Client: My target is the sulfur carrier protein ThiS from a Chloroflexota bacterium, with this sequence: MTRLAMIALTVNGKPEHLEEGTLLMVYLGRRGLLGGRRIAIGYNGEVVHKDHWPDVTLRQSDVLDIVHMVGGG

The starting nanobody is: QVQLQESGGGLEQAGDSLRLSCAASGLTLSTNHMGWFRQAPGKEREFVAYINSDGSRKYYTNSVKGRFTISRDNAKNTVYLQMNSLKPEDTAVYYCARVYLIDDDDYDDDDNYWGQGTQVTVSS

Here is the predicted structure of the unmutated complex.
């Protein structure tokens, strides 16, 4: 019996379901968030710096906050 | 018109504590996510701390985690940054600002207001 392995997580306070093993970078790419827009990532109570985004695999019960950053001034 | 006024900055020695305040007018903080940012001379403005509208979620940049605490007093329409164990590297102008989640439907770049900031200087 083949079944899709899914995880349930919270993104910006709302429930979301993703395939098990979804990388943060893949998710951000699907959302169109990698091109030019400045964002900050809160992941399970921690800020994940951009240098470490490729190291994150999203997991069951994760809490992800994607925050619009306003930089420069 | 939205105005944010930061206060509480000063000249401190390493190891000291300081509390910054951000008073808002024209903006109801209880329905808004807020953040603290800082800009050192010759550097880009960087994120320091975030608090969501009801205070249930807080995030900190790694260099201040364990030393700084963001809080809010919605009755006073004010956000605070408690800074403990100050280091010379914390020297910067500190700003508060409204923060939007990427999914916010009414995000408007023109709604992002910055005050003049408050200077924190930490000597070794």

What is the site like?

Consultant: It centres on the target's strand from D65 to H68, with M69 and V70 just beyond. N12, R31, L33 and the stretch from I39 to V47 lie nearby. Numbering is sequential along each chain, with no antibody scheme. All structures and outcomes here are computed, not measured, and each effect comes from comparing predicted interfaces.

Client: Call the running best the parent. What does N112E do, in the binder's CDR3?

Consultant: It ranks about the same, so the parent stays. N112 rests against the target's V70, whereas E112 only grazes V70 and G71. The new charge finds no partner, and the looser contact seems to cost little.

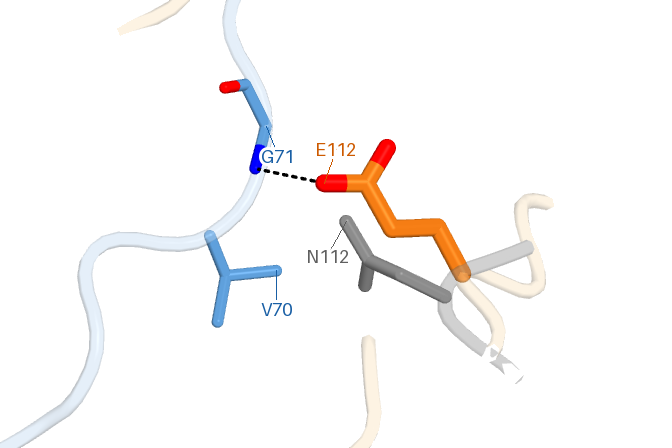
N112E near V70 and G71, with the old side chain gray, the new one orange and target residues blue. Only one of the repeated predictions is pictured each time, with dashes for its possible hydrogen bonds; a bond that most other predictions lack is treated as absent in the text.

Client: And L101Q, also in CDR3?

Consultant: It ranks far better and becomes the parent. Both side chains lie against the target's N12, while the binder's I102 trades contact with I39 for V67. A polar amide plausibly suits N12 better than leucine does, though the contacts alone don't explain so large a gain.

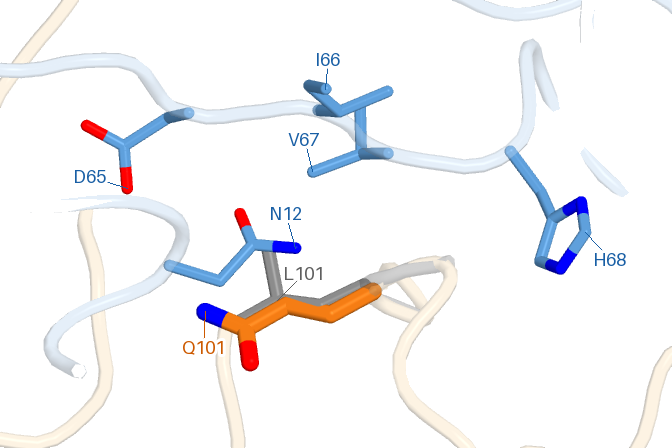
L101Q beside the target's N12 and D65 to H68.

Client: What about I102Y next door?

Consultant: That is a far poorer predicted binder, and is dropped. I102 nestles against the target's L33, I66 and V67 and forms a backbone hydrogen bond with I66. With tyrosine, the complex cannot be placed reliably. The ring may be too bulky for this hydrophobic spot.

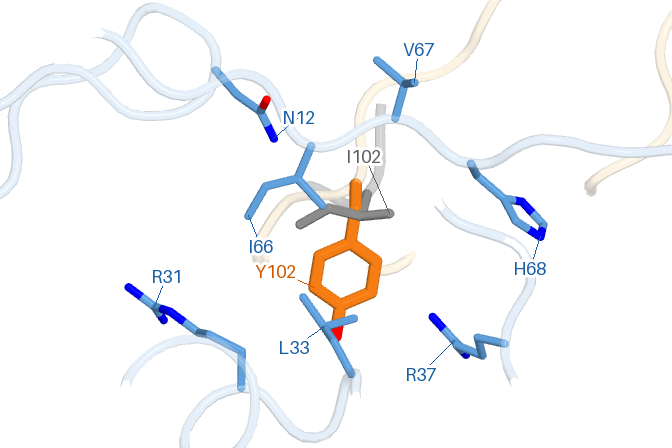
I102Y near the target's L33, I66 and V67.

Client: How does R57I in CDR2 fare?

Consultant: It ranks far worse. R57 forms a salt bridge with the target's D65, and isoleucine keeps the touch without the charge pairing. Contacts gained elsewhere, with V47, M69 and V70, don't compensate, which suggests the salt bridge matters. R57 stays.

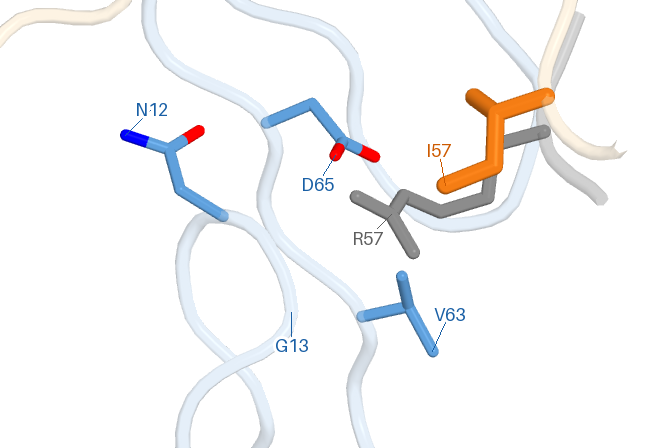
R57I beside the target's V63 and D65.

Client: What if Q101N shortens the amide side chain?

Consultant: The ranking is essentially unchanged, and Q101 stays. N101 still meets the target's N12 and also touches V67, which the binder's I102 releases. The binder's D103 gains a hydrogen bond to N12. Either amide length appears to fit.

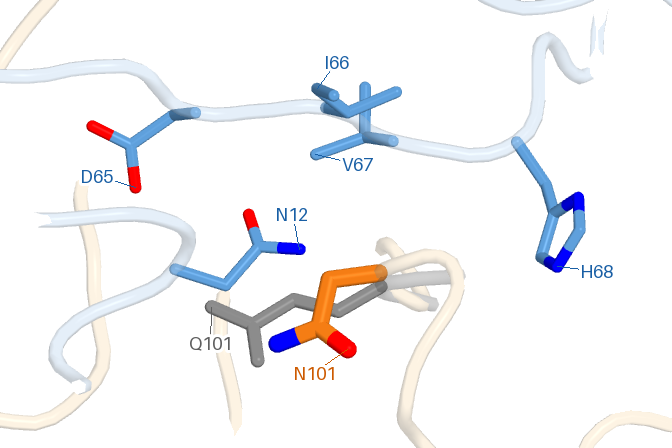
Q101N near the target's N12 and V67.

Client: And Q101H?

Consultant: It is expected to be a weaker binder than the parent. Histidine keeps the target's N12, adds V67 and hydrogen bonds to D65, while the binder's Y50 loses V67, among other shifts. The rigid ring may crowd its neighbours, but the cause is unclear. An extra hydrogen bond need not mean a better design.

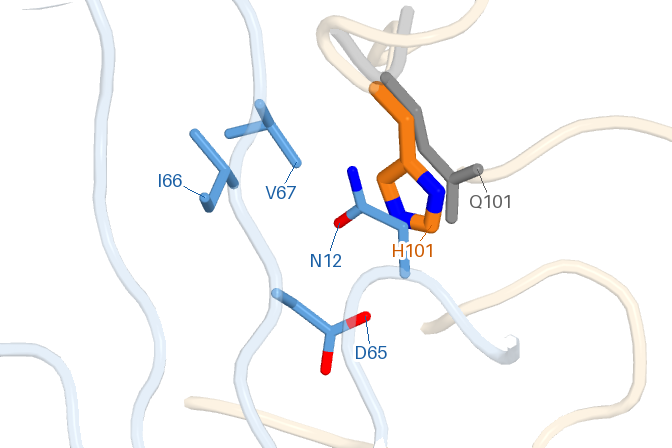
Q101H near the target's N12, D65 and V67.

Client: What does D106P do, further along CDR3?

Consultant: The design ranks far worse. Neither residue has a lasting contact with the target, and the binder even gains contacts with G45 and V70, so the interface doesn't explain it. Proline restricts the backbone and removes an amide hydrogen, which could distort the loop.

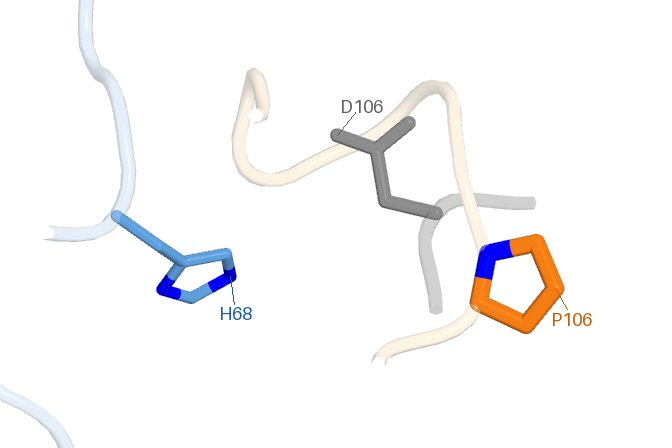
D106P with the target's H68.

Client: Back in CDR2, how about Y59K?

Consultant: Predicted binding is far weaker. Y59 lies against the target's G42, G45, E46 and D65, hydrogen bonding to D65 and the G42 backbone. Lysine might seem a match for those acids, yet it yields no dependable binding arrangement. Glycines leave backbone exposed, and a flat ring probably covers it better.

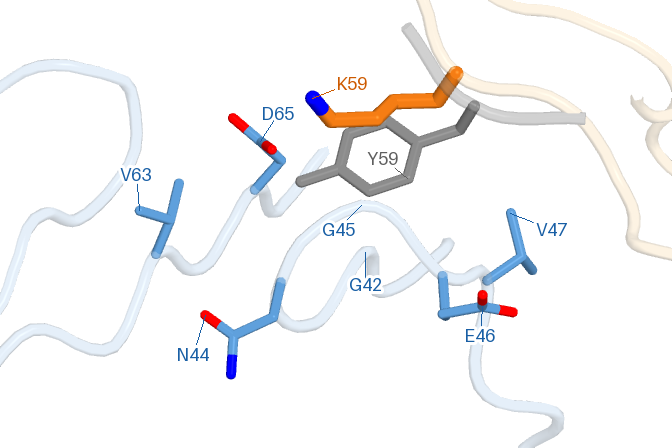
Y59K near the target's G42, G45, E46 and D65.

Client: And Y59R?

Consultant: This too ranks far worse, leaving Y59 in place. The binder's position on the target again becomes uncertain. Arginine has a flat, hydrogen-bonding tip, but its long, charged side chain apparently cannot replace the ring against G42 and G45.

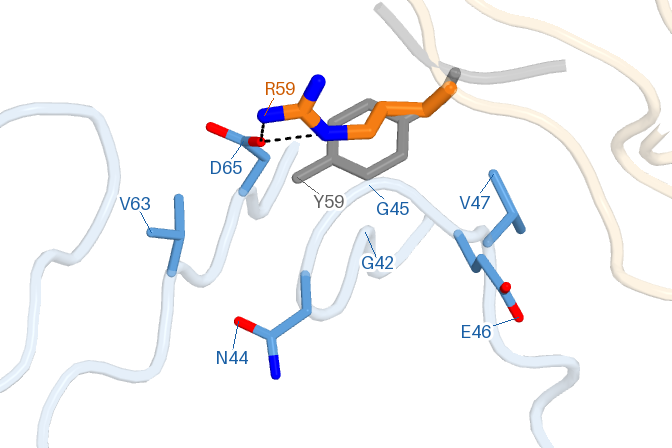
Y59R near the target's G42, G45, E46 and D65.

Client: What happens with V99L in CDR3?

Consultant: It makes a far poorer predicted binder. V99 sits against the target's V67, whereas leucine meets V70 instead. The binder's I102 also loses V67, and its F37 loses V70. The longer side chain seems to upset a close fit.

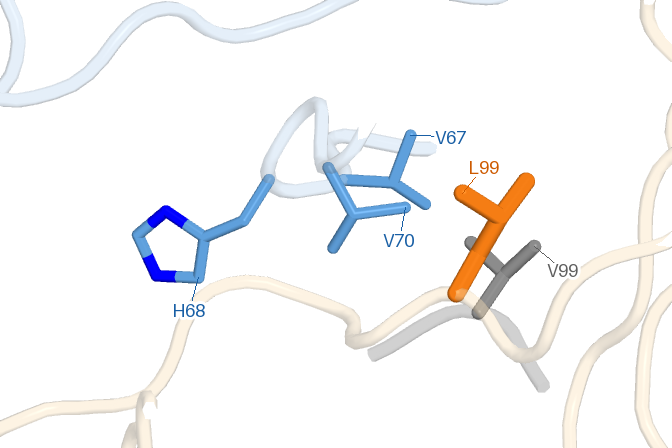
V99L near the target's V67, H68 and V70.

Client: How about the neighbouring mutation, Y100V?

Consultant: It ranks worse, so Y100 is kept. Both residues form a backbone hydrogen bond with the target's H68, and valine adds close contact there. These contacts don't account for the loss; the tyrosine may help support the loop's shape.

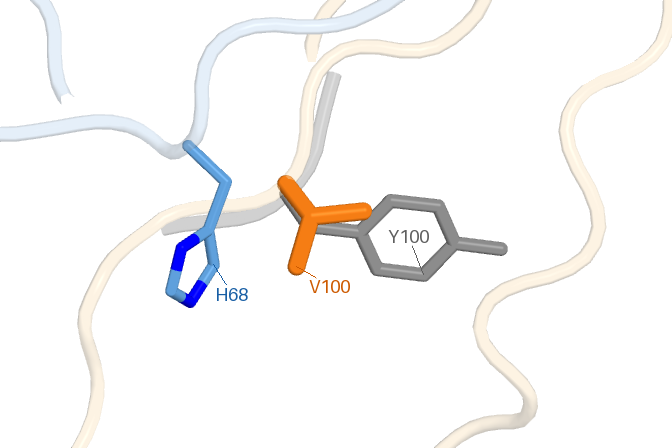
Y100V beside the target's H68.

Client: What does Y59H give?

Consultant: A far better predicted binder, and the new parent, carrying Q101 forward. H59 keeps the contacts with the target's G42, G45, E46 and D65, including the D65 hydrogen bond. It adds Y43, and its hydrogen bond to the target backbone moves from G42 to G45. The binder's F47 gains A40 and V47, and Y50 gains D65, though F37 loses V70. The smaller polar ring may let this whole face settle closer.

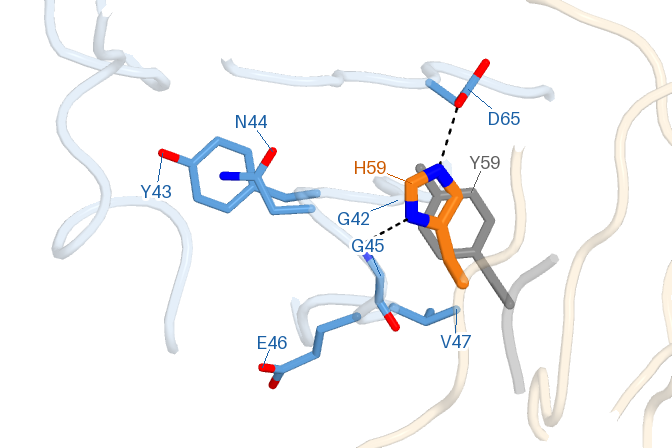
Y59H near the target's G42, Y43, G45, E46 and D65.

Client: On that parent, what about V99A?

Consultant: It ranks worse and is set aside. Alanine still touches the target's V67, but the binder's K65 loses its salt bridge with E46, and N112 loses V70. With leucine also unfavorable, valine looks like the size that fits.

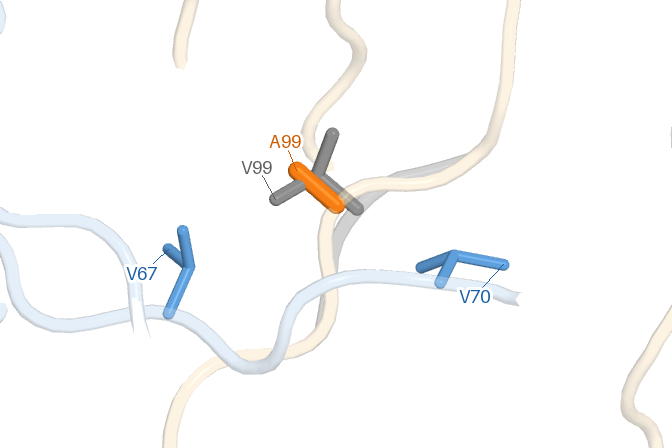
V99A near the target's V67 and V70.

Client: And Q101T?

Consultant: It ranks level with the parent, so Q101 remains. Threonine keeps the contact with the target's N12, and the binder's D103 gains a hydrogen bond to it. This position seems to accept several neutral polar side chains, with leucine and the histidine ring less suitable.

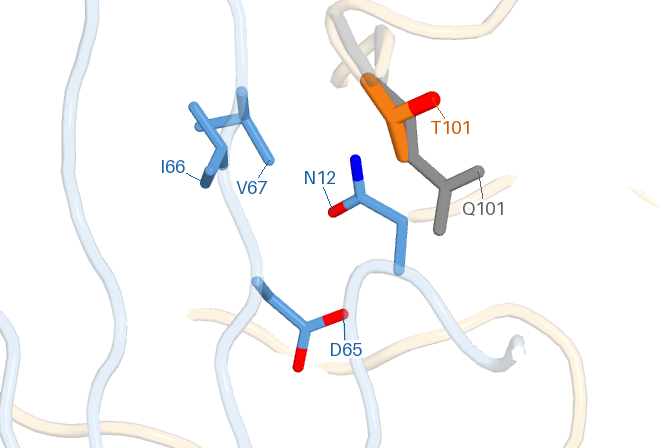
Q101T near the target's N12 and D65 to V67.

Client: How does H59E fare?

Consultant: Expect a far weaker binder. Histidine hydrogen bonds to the target's D65 and the G45 backbone, while glutamate leaves no trustworthy model of the complex. Repulsion from E46 and D65 is plausible, but lysine and arginine also fare badly, so the missing ring is a likelier common cause.

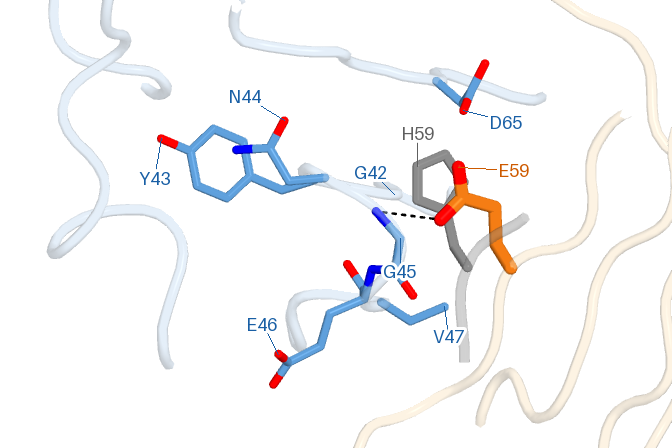
H59E near the target's G45, E46 and D65.

Client: What about I102D?

Consultant: It ranks worse, and I102 stays. In this parent, isoleucine touches the target's L33, I39, I66 and H68 and makes the backbone hydrogen bond with I66. Aspartate swaps these for a hydrogen bond to N12 and a salt bridge with R31, while the binder's K65 loses its salt bridge with E46. The polar gains apparently cannot replace the hydrophobic fit.

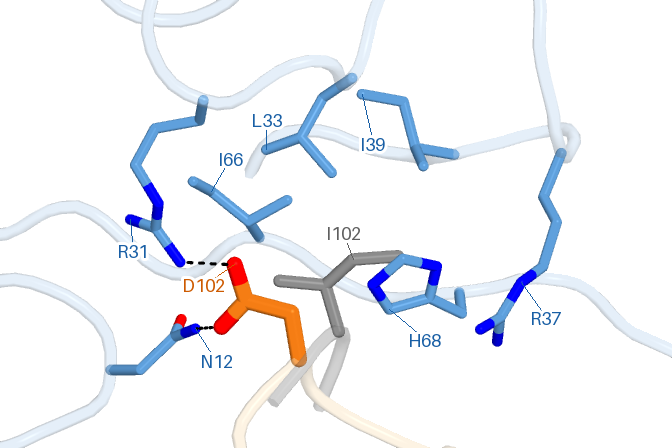
I102D near the target's N12, R31, L33, I39 and I66.

Client: Which design is best overall?

Consultant: The one with L101Q and Y59H. It ranks far better than the start, and its interface is predicted with confidence.

Its sequence is: QVQLQESGGGLEQAGDSLRLSCAASGLTLSTNHMGWFRQAPGKEREFVAYINSDGSRKHYTNSVKGRFTISRDNAKNTVYLQMNSLKPEDTAVYYCARVYQIDDDDYDDDDNYWGQGTQVTVSS

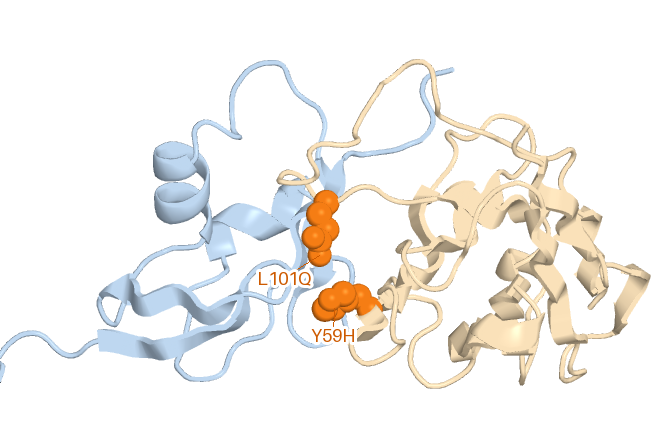
The final complex, with the target pale blue, the binder pale orange and the changed side chains as orange spheres.

Client: So what does this target want from a binder?

Consultant: In CDR2, the predictions favor a ring at 59, histidine above tyrosine, against the target's G42, G45 and D65, and R57 to pair with D65. In CDR3, they favor valine at 99 against V67, tyrosine at 100, glutamine, asparagine or threonine at 101 beside N12, and isoleucine at 102 against L33 and I66.

The modelled interface also includes backbone hydrogen bonds from the binder's Y60, Y100 and I102, salt bridges from its K65 to E46 and D103 to R31, and framework contacts from F47 and W114. Position 112 tolerates glutamate.

The predictions argue against lysine, arginine or glutamate at 59, losing the charge at 57, resizing 99, valine at 100, leucine or histidine at 101, a bulky ring or an acid at 102, and proline at 106.